# Changing a nanobody's interface with a DUF86 protein

The target was a DUF86 domain-containing protein from a Desulfurococcaceae archaeon, and the binder was a 123-residue nanobody, numbered sequentially rather than by an antibody scheme.

Target sequence: MSEVPVSCYSEALRLVKDAVDSYVKYRKDGRLSDLKHALASLLRSYVLLLEGRYLPELDLTNLASIALDKGIISRELYSDVVTANLILNGYLSSDLSFVEEVFNKLLDKLSKHDPYVSQQMYLFRY

Starting nanobody: QVQLQESGGGLVQAGGSLRLSCTTSGLTSNIYLISWFRQAPGEEREFVGAIVYVNDRTDYADSVKGRFTISRDNAKNTFYLQMNSLKTEDTAVYYCAALEYIPRTGEILYSYWGQGTQVTVSS

Folding the sequences together gives this model.
Amino acid sequence: MSEVPVSCYSEALRLVKDAVDSYVKYRKDGRLSDLKHALASLLRSYVLLLEGRYLPELDLTNLASIALDKGIISRELYSDVVTANLILNGYLSSDLSFVEEVFNKLLDKLSKHDPYVSQQMYLFRY
Amino acid sequence: QVQLQESGGGLVQAGGSLRLSCTTSGLTSNIYLISWFRQAPGEEREFVGAIVYVNDRTDYADSVKGRFTISRDNAKNTFYLQMNSLKTEDTAVYYCAALEYIPRTGEILYSYWGQGTQVTVSS
């Protein structure tokens, strides 16, 4: 039985689309704010689907911690998000290809586990 | 309670090597980096390098890249700063610090600092 309201699925799909749109924009303009927004929106969609309700604005690491606690992402992927967040906030100097890899890992994982998200990604890619 | 204690400072000639230790206790899953900073008299505190607590990735200030290396020994709860090819410009008090994520507010800040250890590089 569904434990997530229909409005939560619709909002989760909107968040995934927003994340992908922001990532495409980042690939065109190179702005870190677009990459950070993409990653945050994607993680918010994870949390929304897990908690079944809207949550207050949280940073990337807090969102990833919730996803880890709920068993949706591995400890390895969690540590990758922590590292990506540190890079995006200027605590580590590294090229952005690592952050891009983290985004794509999260997107791929989400697409495999939720039919609404998988369908949205399939349509968006084509 | 999170505590950090530096040791291993001293006097060394230029071109020499020294290893600093940061012995830790009470580290929690909210600690994201263990970092080394330094401060020469009359100057601002300067970032030297950091190790990501969960996966051991490291990063270094440009002024020390290739000369300094950070490592850890989990059995001893200790982080190391290996300093090679030392220069007189490396003379400073060296601090280790822990970057903490604060769940209640979402802030990320250096909440914990050691007392510092003096490194003096003579020519």

The starting design used all three CDR loops. In CDR1, Y32 and L33 met a largely hydrophobic target patch around L86. CDR2 ran from the target's helical S79 and T83 to its loop residues L92 and S93. In CDR3, L99, I108 and Y110 gathered around target Y91, while Y101 hydrogen-bonded to target N62.

Every structure and binding outcome here was computed, not measured. Each mutant was compared with the parent sequence, meaning the best design up to that point.

## 1. L to Y at position 99

Changing L to Y at position 99 gave a large predicted loss of affinity. In CDR3, the leucine had rested against target Y91, but the mutant could not be placed reliably on the target. Tyrosine may have been too bulky or polar for this spot.

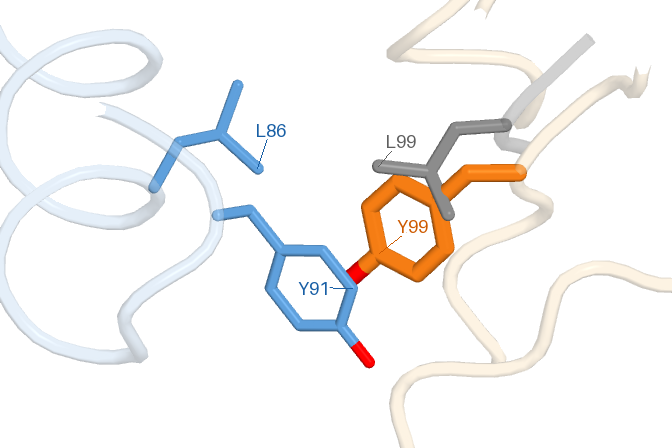
L to Y at position 99 beside target L86 and Y91, with the old side chain gray, the new one orange and target residues blue, as in all close-ups. Throughout, dashed lines are the polar contacts of just the one model drawn; the discussion ignores those that don't recur across predictions.

## 2. R to N at position 57, D to G at position 59

Checked in silico, R to N at position 57 with D to G at position 59 looked like a major downgrade, with no dependable binding geometry. In CDR2, R57 had lain against target T83 and F98, while D59 hydrogen-bonded to target S93. Asparagine lacks arginine's reach and glycine has no side chain, so either change could have been responsible.

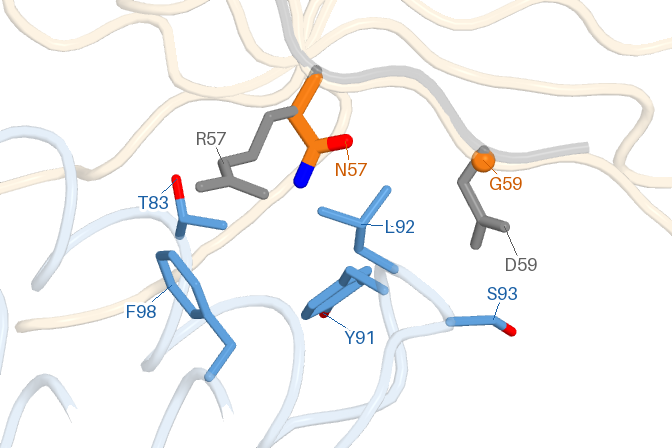
The changes at positions 57 and 59 near target T83, L92, S93 and F98.

## 3. R to V at position 57, L to M at position 99

Predicted affinity after R to V at position 57 and L to M at position 99 turned out far lower, and the complex was uncertain. Valine was probably too short to replace arginine against target T83 and F98. Methionine kept a hydrophobic chain for target Y91 but altered its shape. The two effects could not be separated.

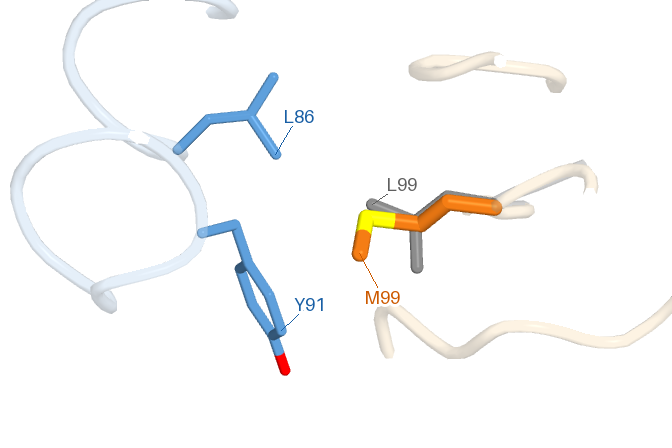
L to M at position 99 near target L86 and Y91.

## 4. V to I at position 54

In simulations, the mutant with V to I at position 54 was predicted to bind about as favorably as the parent sequence. Valine in CDR2 had touched target S79, and the longer isoleucine also reached Y78. That extra contact brought no clear benefit, so the change was not kept.

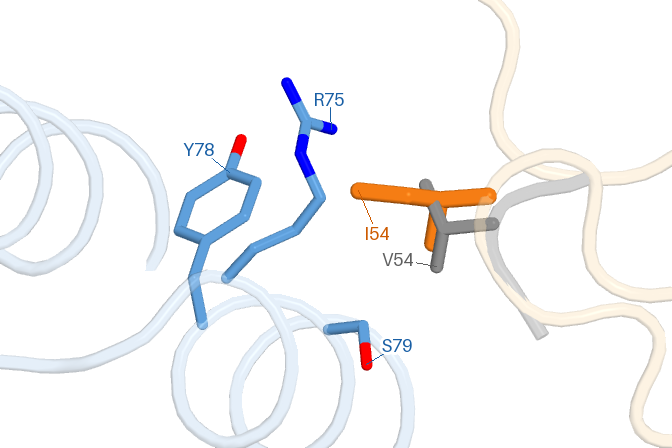
V to I at position 54 near target R75, Y78 and S79.

## 5. Y to K at position 32, D to E at position 59

For Y to K at position 32 with D to E at position 59, the prediction was essentially unchanged affinity. Lysine kept the tyrosine's contact with target L86 but gave up T61 and V82. Glutamate reproduced the aspartate's packing on target L92 and S93 and its hydrogen bonds to S93, suggesting that either carboxylate could serve. Neither change was carried forward.

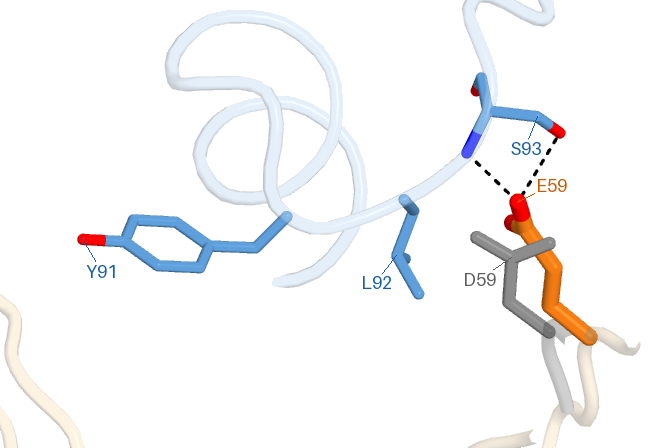
D to E at position 59 beside target Y91, L92 and S93.

## 6. D to Y at position 59

Tested computationally, D to Y at position 59 looked like a severe downgrade, and no trustworthy complex emerged. The aspartate had bonded to both the backbone and side chain of target S93. A large ring bearing a hydroxyl presumably could not copy that arrangement.

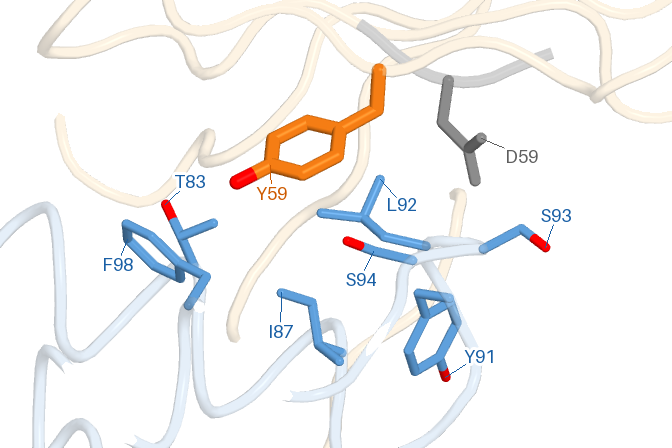
D to Y at position 59 among target residues including Y91, L92, S93 and F98.

## 7. D to R at position 59

Modelled affinity following D to R at position 59 was much lower, again without a reliable placement. Arginine is long and positive, and donates hydrogen bonds where aspartate accepts them. Together with the earlier mutants, this suggested that the target loop at S93 preferred an acidic acceptor.

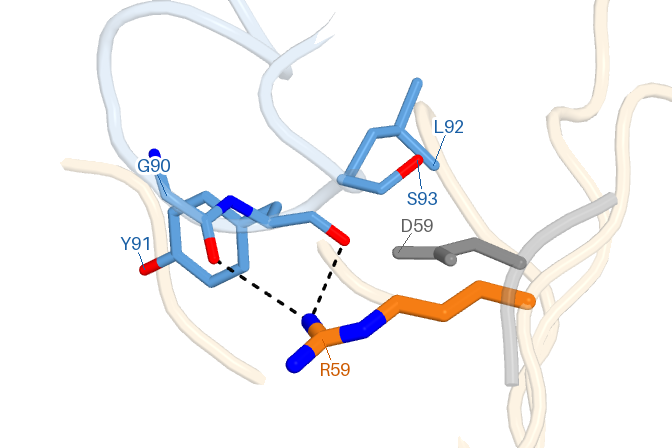
D to R at position 59 beside target G90, Y91, L92 and S93.

## 8. I to Y at position 108

With I to Y at position 108, the nanobody was predicted to bind more favorably than the parent sequence. Isoleucine in CDR3 had contacted only target Y91, through packing and a backbone hydrogen bond. Tyrosine preserved both, added packing on target L86, and hydrogen-bonded to T61 and N85. A ring with a polar tip seemed to suit this hydrophobic patch with polar edges. The mutant became the parent sequence.

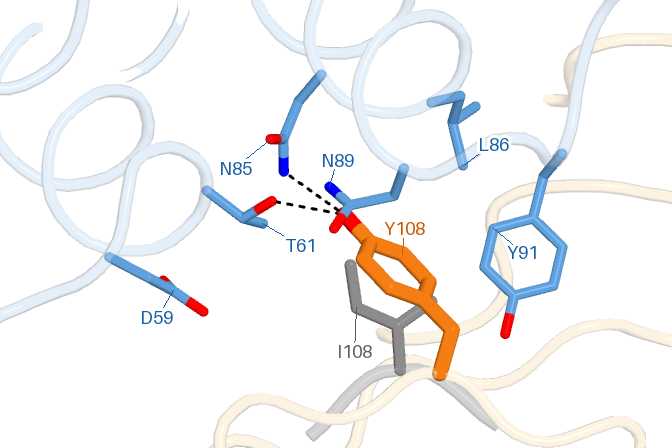
I to Y at position 108 among target residues including T61, N85, L86 and Y91.

## 9. Y to D at position 32, L to T at position 33, L to I at position 99

The predicted result of Y to D at position 32, L to T at position 33 and L to I at position 99 was a steep loss of affinity, with no well-defined complex. Y32 had covered target T61 and V82, L33 had met L86 and L92, and L99 had touched Y91. Smaller, more polar CDR1 residues plausibly suited that surface poorly, though isoleucine's different branching could also have mattered.

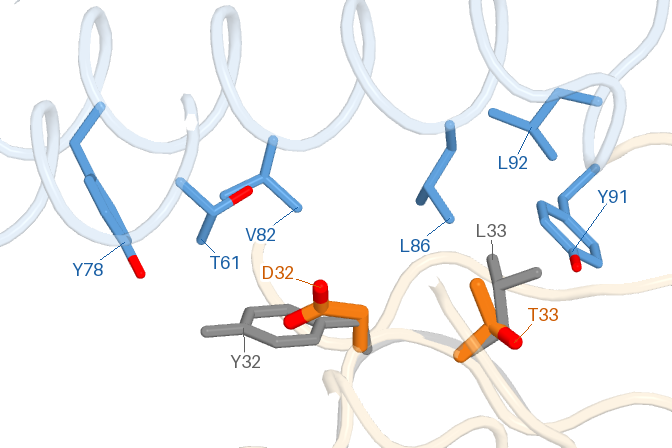
The changes at positions 32 and 33 near target T61, V82, L86 and L92.

## 10. L to F at position 33, P to N at position 103

In silico, L to F at position 33 with P to N at position 103 looked far worse, and the model settled on no convincing placement. Phenylalanine may have crowded target L86 and L92, where leucine had fitted. Proline had only grazed target N62, but replacing it could have altered the shape of CDR3.

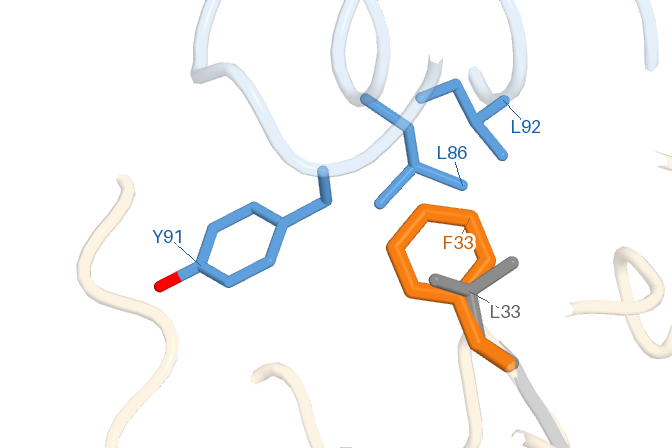
L to F at position 33 near target L86, Y91 and L92, with the mutant laid onto the earlier design's pose.

## 11. G to K at position 106

Computed affinity after G to K at position 106 came out about the same. Glycine in CDR3 had brushed the target's D59, and lysine only skimmed that residue and target E57, despite their complementary charges. Elsewhere, binder Y32 gained contact with target L86, while binder Y101 lost its hold on N62. The change was dropped.

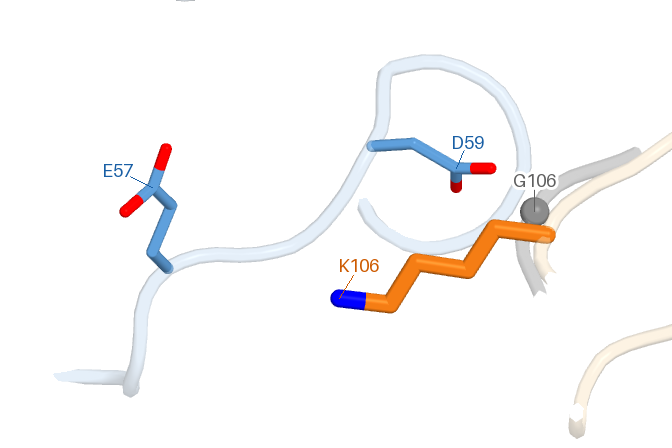
G to K at position 106 near target E57 and D59.

## 12. L to I at position 99, Y to M at position 101

In simulations, the mutant with L to I at position 99 and Y to M at position 101 was predicted to bind far less favorably, and its position was uncertain. In the parent sequence, Y101 had packed on target D59, T61 and N62 and hydrogen-bonded to D59 and N62. Methionine offered neither ring nor hydroxyl, but isoleucine might also have disturbed the fit against target Y91.

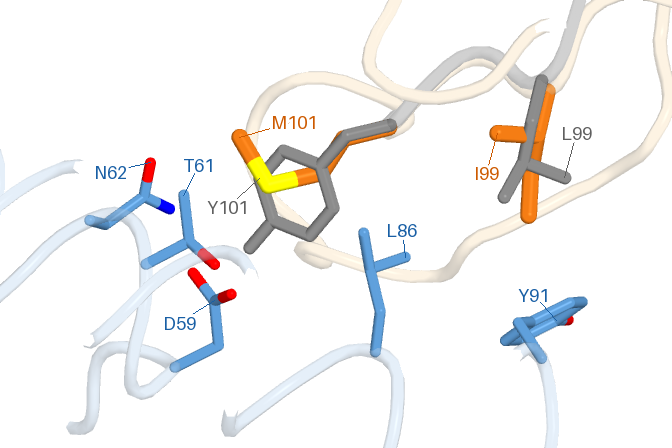
The changes at positions 99 and 101 near target D59, T61, N62, L86 and Y91.

## 13. V to I at position 54, P to S at position 103

Pairing V to I at position 54 with P to S at position 103 gave a predicted gain of affinity. Isoleucine again extended the contact from target S79 to Y78. Where proline had hardly touched target N62, serine made a backbone hydrogen bond to it, perhaps helped by its free amide NH or greater flexibility. Isoleucine alone had been neutral in an earlier parent sequence, which hinted at a role for serine, but serine was never tested alone. Both changes were kept.

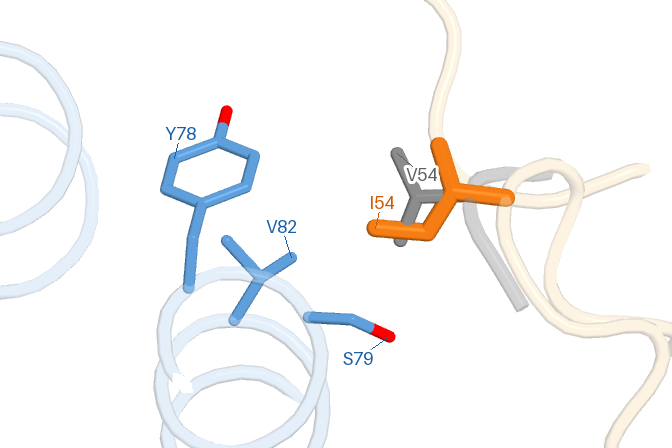
V to I at position 54 beside target Y78, S79 and V82.

## 14. S to P at position 29, Y to H at position 32, L to E at position 109

Checked in silico, S to P at position 29, Y to H at position 32 and L to E at position 109 together looked like an upgrade. Positions 29 and 109 made no lasting target contact before or after. Histidine kept the tyrosine's contact with target V82 and added L86, but gave up T61 and a hydrogen bond to Y78.

Binder Y108 gained packing on target N89 while losing its hydrogen bonds to T61 and Y91, and binder L33 eased away from L86. These mixed shifts did not explain the gain. All three changes entered the parent sequence.

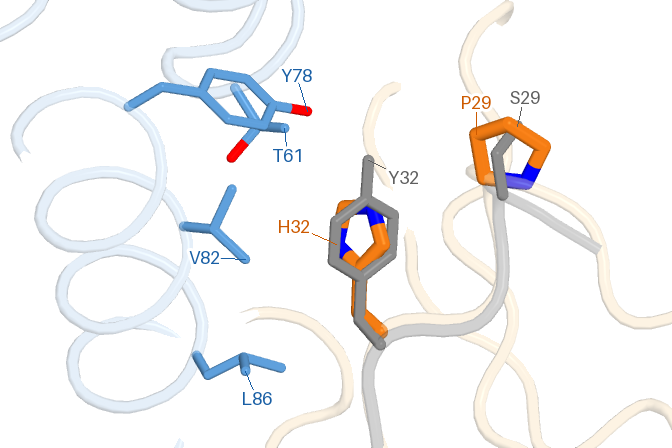
The changes at positions 29 and 32, with target T61, Y78, V82 and L86.

## 15. L to I at position 33, Y to N at position 101, Y to Q at position 108

Predicted affinity following L to I at position 33, Y to N at position 101 and Y to Q at position 108 was far lower, and the nanobody shifted on the target. N101 lost the tyrosine's contacts with target D59, T61 and N62. Q108 kept only target Y91, giving up N85, L86 and N89. Binder H32 also left target V82, and binder S103 lost its bond to N62.

Firmer packing by binder I33 on target L86 and L92, and new contacts from binder I102 to N85, L86 and N89, did not compensate. Losing the aromatic rings was a likely cause, though no change was isolated.

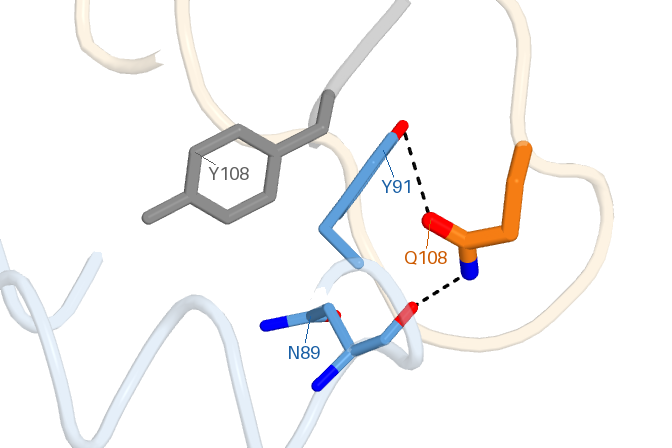
Y to Q at position 108 near target N89 and Y91, with the old binder laid onto the new pose.

## What this target wants from a binder

The best design was mutant 14, which carried P29, H32, I54, S103, Y108 and E109. It was predicted to bind far better than the start, with a confidently modelled interface.

Final nanobody: QVQLQESGGGLVQAGGSLRLSCTTSGLTPNIHLISWFRQAPGEEREFVGAIVYINDRTDYADSVKGRFTISRDNAKNTFYLQMNSLKTEDTAVYYCAALEYISRTGEYEYSYWGQGTQVTVSS

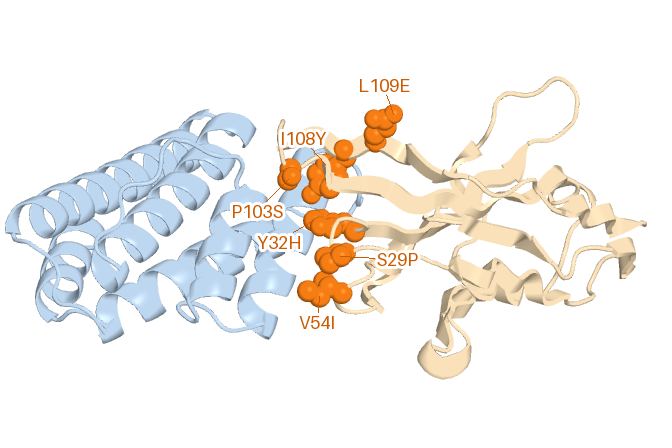
The final complex, with the target pale blue, the binder pale orange and side chains that differ from the start as orange spheres.

The predictions favored hydrophobic cover for target V82, L86, Y91 and L92, bordered by hydrogen bonds. In CDR3, that meant tyrosine at 108, the only change that helped alone, spanning target N85, L86, N89 and Y91. It also meant keeping L99 and Y110 against target Y91, and Y101 against target D59, T61 and N62, with the backbone of binder S103 bonding to N62.

In CDR2, they favored an acidic residue at 59 for target S93 and the long R57 against target T83 and F98, supported by binder V52 on L86 and L92 and binder N55 bonding to T83. Position 54 accepted valine or isoleucine, and position 32 in CDR1 accommodated tyrosine, histidine or lysine in the combinations tried.

The clearest changes to avoid were tyrosine or arginine at 59 and tyrosine at 99. Other replacements of binder L33, R57, L99, Y101 or Y108 also accompanied large predicted losses, but only in combinations, so those warnings were less certain.